# Reading a minibinder interface on a bacterial YbhB/YbcL protein

The surface covered by this 67-residue minibinder was mostly loops, with short helical stretches among them. It offered exposed proline, leucine and phenylalanine side chains, several charged groups, and backbone available for hydrogen bonding. It belonged to a bacterial Raf kinase inhibitor-like protein of the YbhB/YbcL family.

Target sequence: MKEEVMKVTSSAIKNGAFEDKYGKRGKQFSPNGMPTYSIPFDISEVPVGTKSFAVVLEDKDAITASGFVWIHWLIANLERTSVQENESLTATDYVQGANSWASVLGKFDIAEASFYGGMAPPNSLHRYELIVYALDCKLDLSAGFRFNDLHFAMQGHILDQAVIMGTYDV

Starting binder: NIPELEALLARFQAKKAEALARLGNGLEVFFKSDGAAGLELEEKRENTNFYYDSLEARTELAIRRAQ

Every complex described here was modeled, and every binding outcome was predicted from those models rather than measured. Each design was built from and compared with the best so far, called the reference. Residues belong to the binder unless identified as the target's.

## Helices 1 and 3

The first design carried p.Arg58Gln in helix 3, where arginine had hydrogen-bonded to the backbone of target Leu89 and Ala91 and rested against target Phe115. Predicted affinity increased, and this became the reference. Glutamine preserved those contacts, while Tyr51 reached target Thr36 and Arg65 bonded to the backbone of target Thr92. A neutral amide apparently served this site without arginine's length or charge.

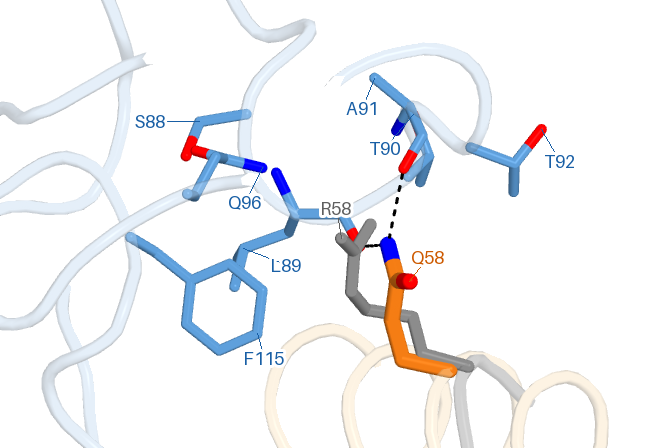
The p.Arg58Gln site near target Leu89, Ala91 and Phe115, with the old side chain gray, the new one orange and target residues blue. Only one of the repeated predictions is pictured each time, with dashes for its possible hydrogen bonds; only those that persist from model to model count as bonds in the text.

Next, p.Arg11Ile and p.Gln58Ile replaced helix 1's salt-bridge partner for target Asp109 and the backbone-binding glutamine. Predicted affinity decreased sharply. Ile11 made no stable contact, and Ile58 retained only target Phe115. Isoleucine's side chain cannot form salt bridges or hydrogen bonds, so either loss could have mattered.

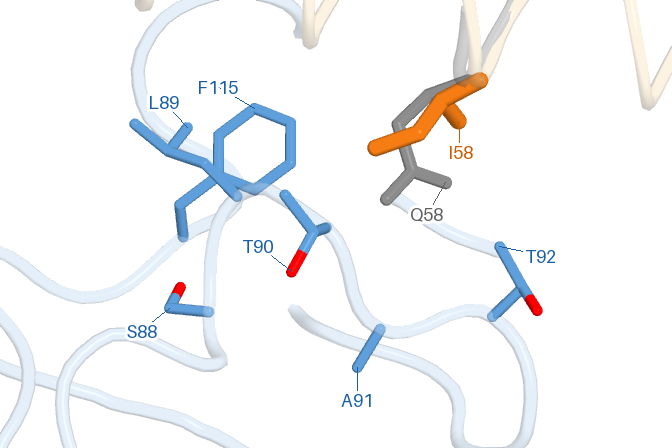
The p.Gln58Ile substitution beside target Leu89, Ala91 and Phe115.

Another design paired p.Phe12Asn with p.Asn47Gln. Phe12 had lain against target Ala111 and Glu112, while Asn47, in helix 3, bonded to the backbone of target Lys27 and touched target Gln28. The pair decreased predicted affinity. Gln47 added a bond to the backbone of target Phe29, but Asn12 only grazed the surface, and Tyr52 lost its bond to target Glu112. Removing the ring may have outweighed the added bond.

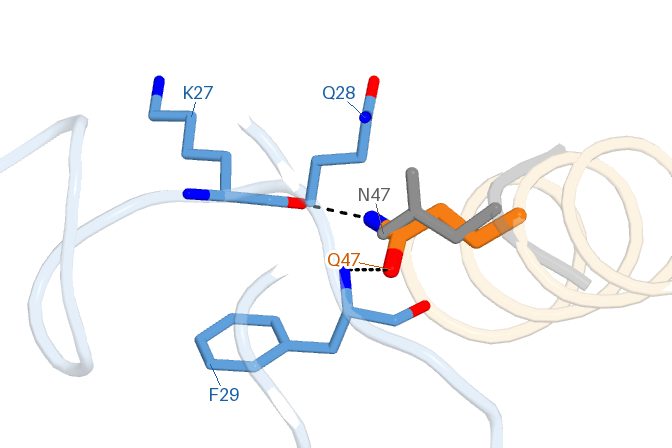
The p.Asn47Gln substitution alongside target Lys27, Gln28 and Phe29.

The substitution p.Asn47Trp revisited that asparagine, together with p.Arg65Lys at the residue bonding to target Thr92. Predicted affinity decreased. Trp47 kept the asparagine's contacts and also leaned on target Lys27, whereas Lys65 had no lasting partner. The missing backbone bond was a plausible cost, though tryptophan's bulk could not be ruled out.

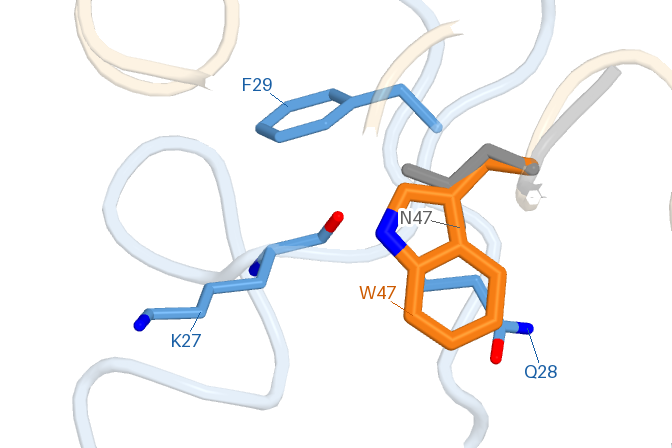
Target Lys27, Gln28 and Phe29 around p.Asn47Trp.

The following design combined p.Tyr51Phe and p.Gln58Asn. Tyr51 had nestled among target Ser30, Pro31, Thr36 and Leu89 and bonded to the backbone of target Glu112; Gln58 had bridged target Leu89 and Ala91. The result was a decrease in predicted affinity. Phe51 kept the packing but lacked the hydrogen bond, Asn58 bonded only to target Leu89, and helix 1 lost some contact. Both the missing hydroxyl and the shorter amide may have contributed.

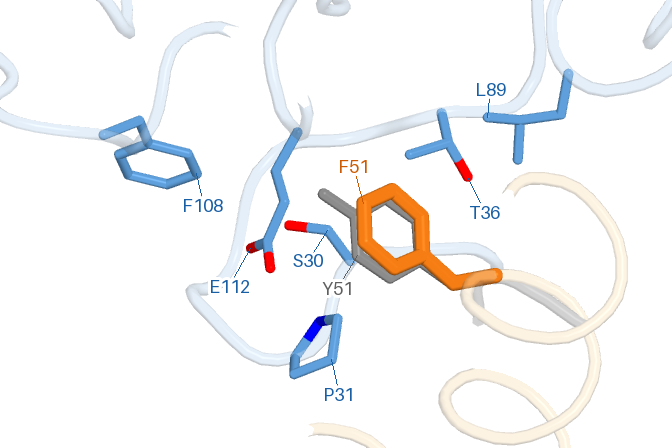
The p.Tyr51Phe site among target Ser30, Pro31, Thr36, Leu89 and Glu112.

## Helix 2 and its flanking loops

The substitutions p.Phe31Thr, in a loop, and p.Ala36Phe, in helix 2, changed residues with no consistent hold on the target. Predicted affinity increased, and both were carried forward. Phe36 settled against target Phe29 and Pro31, Leu39 met target Lys27, and Asn47 added a bond to the backbone of target Phe29. Thr31 remained unengaged. The new ring packing offered a likely explanation, although neither substitution was made alone.

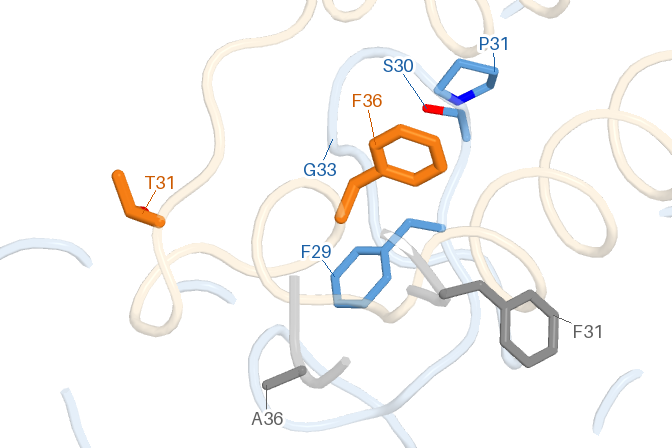
The p.Ala36Phe and p.Phe31Thr sites with target Phe29, Ser30, Pro31 and Gly33, the old binder overlaid on the new pose.

In the same loop, p.Phe30Pro replaced another residue without a regular target partner. Predicted affinity was essentially unchanged, so the reference stayed. Pro30 brushed target Pro31 and Asn32, while Thr31 met target Asn32 and Ser33 met target Gly33. These extra contacts brought no evident benefit.

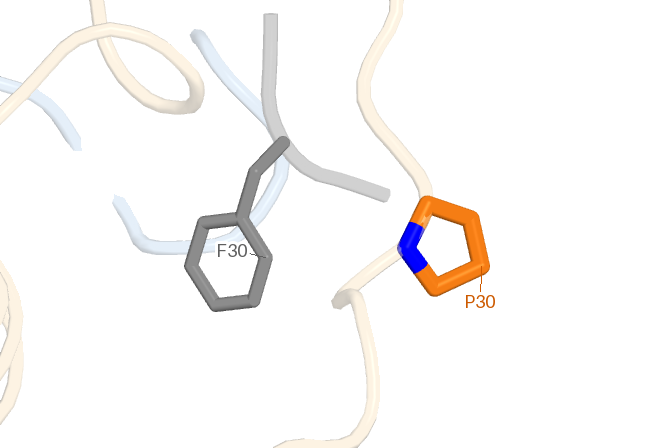
The p.Phe30Pro site, with the old binder superimposed on the new pose.

Beyond helix 2, p.Leu39Trp enlarged the loop residue lying against target Lys27. This decreased predicted affinity. Trp39 found no stable contact, and Phe36 lost its hold on target Phe29 and Pro31, suggesting that the larger side chain disturbed the neighboring helix.

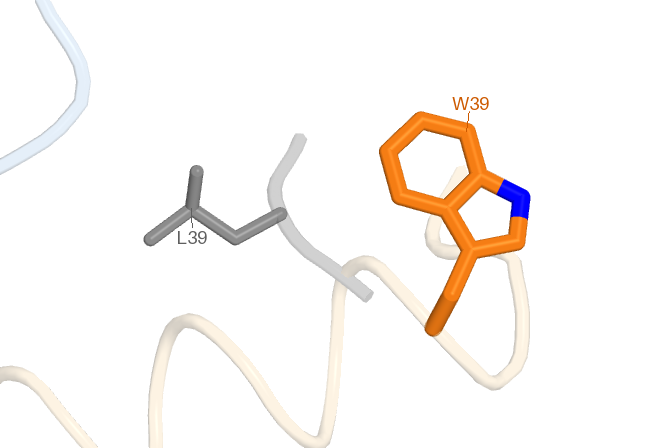
An overlay of the old binder on the new pose at p.Leu39Trp.

## The aromatic face of helix 3

One design joined p.Lys15His with p.Phe50Thr. Lys15, in helix 1, had formed salt bridges with target Asp109 and Glu112, and Phe50 had covered target Gln28, Leu89 and Thr90. A decrease in predicted affinity followed. His15 disengaged, Thr50 only skimmed target Leu89, and Tyr51 lost contact with that leucine. Mostly neutral histidine probably suited the acidic patch less well, and threonine offered less hydrophobic surface, but their effects could not be separated.

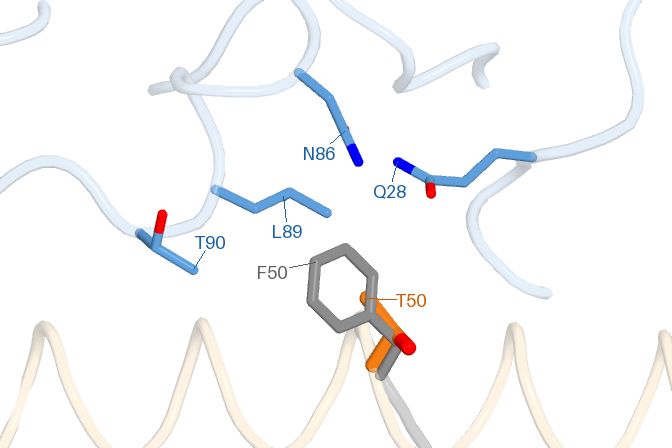
The p.Phe50Thr substitution facing target Gln28, Asn86, Leu89 and Thr90.

With p.Phe50Leu and p.Tyr51Arg, the adjacent rings touching target Leu89 changed together. Predicted affinity decreased greatly, and the binder adopted a different pose. Leu50 had no persistent contact, while Arg51 bonded to the backbone of target Met6 and Gln161 and paired with target Asp160. The rings had probably helped anchor the original pose.

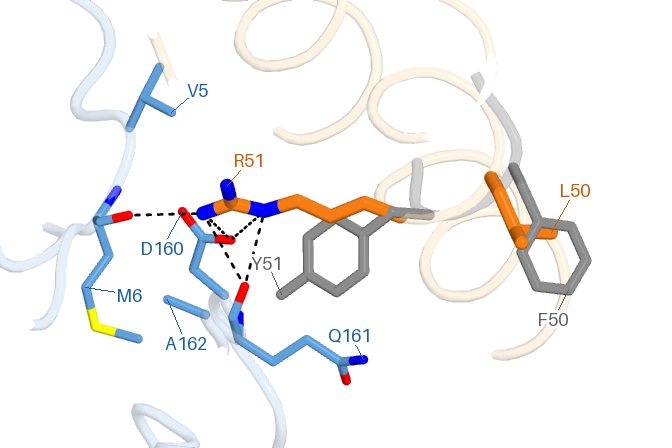
The p.Tyr51Arg and p.Phe50Leu sites with target Met6, Asp160 and Gln161, the old binder overlaid on the new pose.

## Around the target loop from Lys27 to Gly33

The next design combined p.Ala19Thr in helix 1 with p.Phe30Pro; neither old residue held a steady contact in the reference. Predicted affinity increased, and both substitutions were kept. Thr19 rested on target Pro31, and Pro30 lightly touched the same loop. Thr31 bonded to the backbone of target Pro31, and Lys32 made a backbone-to-backbone bond with target Asn32. Because proline alone had changed little, the gain seemed to need Thr19, either by itself or in cooperation with a stiffer loop.

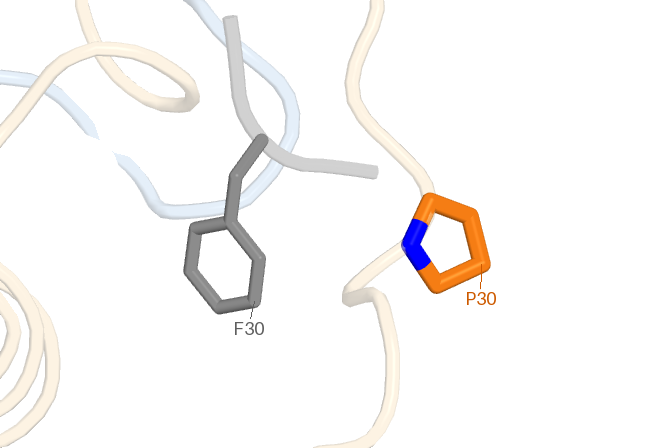
Position 30 with p.Phe30Pro, showing the old binder aligned to the new pose.

Then p.Phe36Ser removed the ring that covered target Phe29 and Pro31. Predicted affinity decreased. Ser36 retained only target Phe29, and Thr31 and Lys32 lost bonds to the backbone of target Pro31, Asn32 and Gly106. This single substitution supported a role for Phe36 in packing and perhaps in positioning the loop.

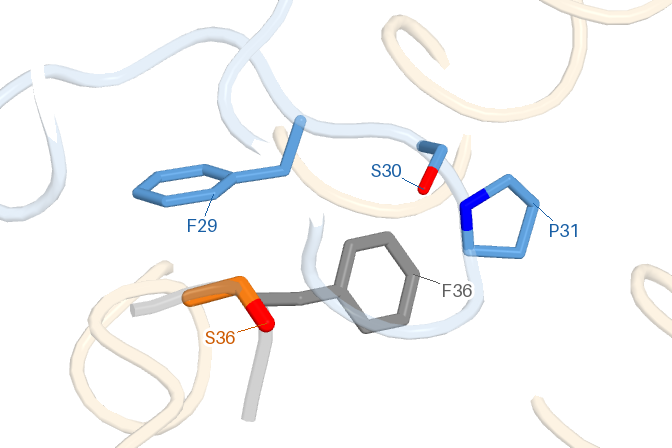
The p.Phe36Ser substitution next to target Phe29, Ser30 and Pro31.

In p.Leu39His, histidine replaced the leucine resting on target Lys27. The decrease in predicted affinity was large. His39 made no lasting contact, and the same loop bonds disappeared. Leucine may fit the lysine's hydrocarbon stem better than either ring tried here, although the contacts did not explain why histidine cost so much.

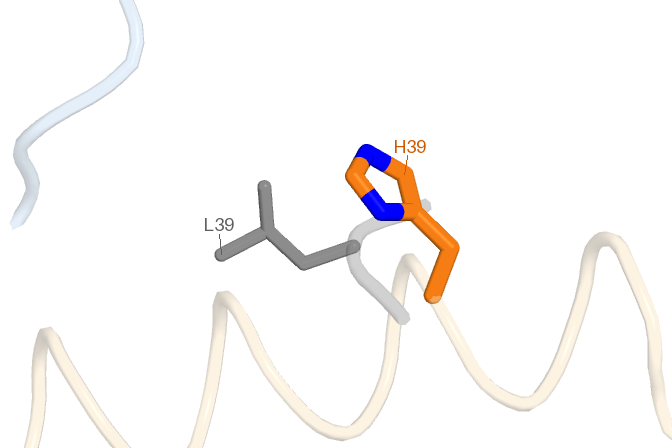
The p.Leu39His site, with the old binder placed over the new pose.

Another pairing, p.Pro3Ala and p.Phe36Glu, changed a helix 1 residue with no stable contact and the ring over target Phe29 and Pro31. Predicted affinity decreased steeply. Ala3 stayed unengaged, Glu36 kept only target Phe29, and Thr31 and Lys32 lost their grip on target Pro31 and Asn32. A charge on this nonpolar patch was the likelier cause, though Ala3 was never tested separately.

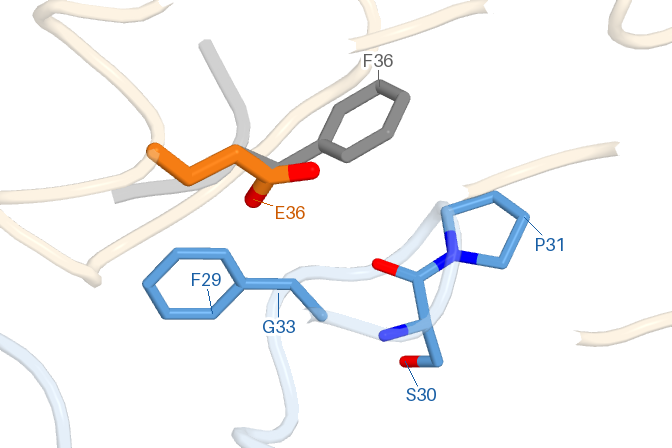
Target Phe29, Ser30, Pro31 and Gly33 around p.Phe36Glu.

The loop substitution p.Lys32Gln altered a residue bonded to the backbone of target Asn32 and Gly106. Predicted affinity held about level, and the reference kept lysine. Gln32 made the same bonds, suggesting that backbone placement mattered more here than charge.

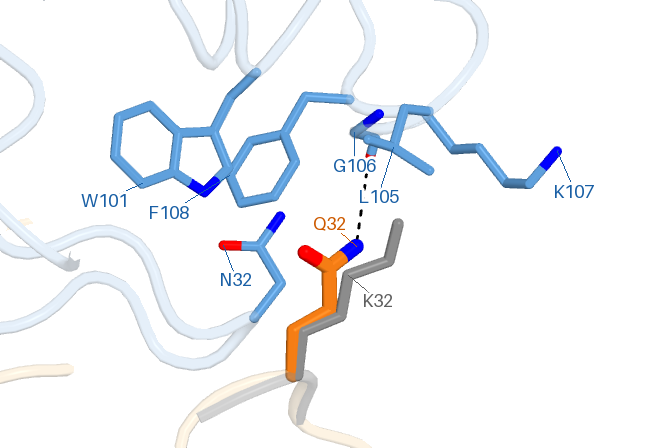
The p.Lys32Gln substitution near target Asn32, Leu105, Gly106 and Lys107.

Back on helix 3, p.Asn47His and p.Tyr51Leu changed the residues bonding to the backbone of target Lys27 and Glu112, respectively. Together they decreased predicted affinity markedly. His47 preserved its bond, but Leu51 lost target Thr36 and Glu112, and Glu43 lost a salt bridge to target Lys27. Removing tyrosine's ring and hydroxyl probably hurt, though histidine may have shared the cost.

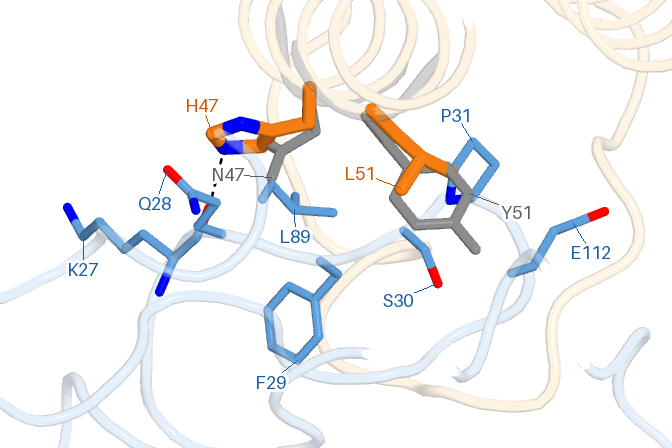
The p.Tyr51Leu and p.Asn47His sites with target Lys27, Gln28, Pro31, Leu89 and Glu112.

## The interface as a whole

The best design carried p.Ala19Thr, p.Phe30Pro, p.Phe31Thr, p.Ala36Phe and p.Arg58Gln. Its predicted affinity was far higher than the starting binder's, and its interface was modeled with confidence.

Final binder: NIPELEALLARFQAKKAETLARLGNGLEVPTKSDGFAGLELEEKRENTNFYYDSLEAQTELAIRRAQ

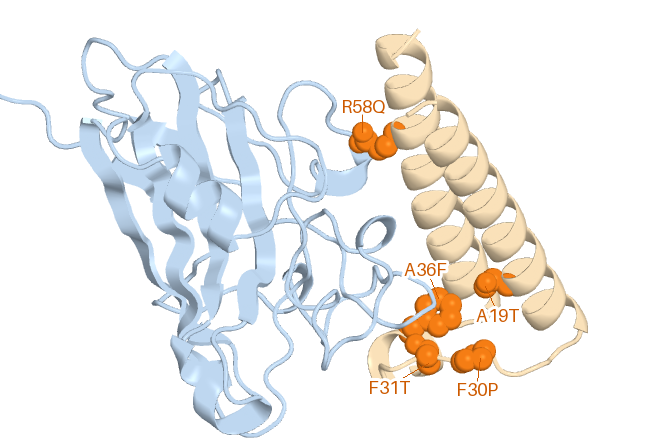
The final complex, with the target pale blue, the binder pale orange and side chains differing from the start as orange spheres.

The predictions favored a binder that surrounded target Pro31 with Thr19, Phe36, Thr48, Tyr51 and Tyr52, and covered target Leu89 with Phe50 and Tyr51. The clearest evidence, from single substitutions, supported an aromatic ring at binder position 36, leucine at 39 and glutamine over arginine at 58. Position 32 accepted lysine or glutamine, with its backbone bonds intact.

Paired substitutions more tentatively favored rings at 12 and 50, tyrosine with its hydroxyl at 51, positive charges at 11 and 15 facing target Asp109 and Glu112, and arginine at 65. Position 47 kept its backbone bond with every side chain tried, but none of those designs improved on the reference. The predictions argued against small or acidic residues at 36, rings at 39, and side chains at 58 too short or too nonpolar to bridge the target's backbone.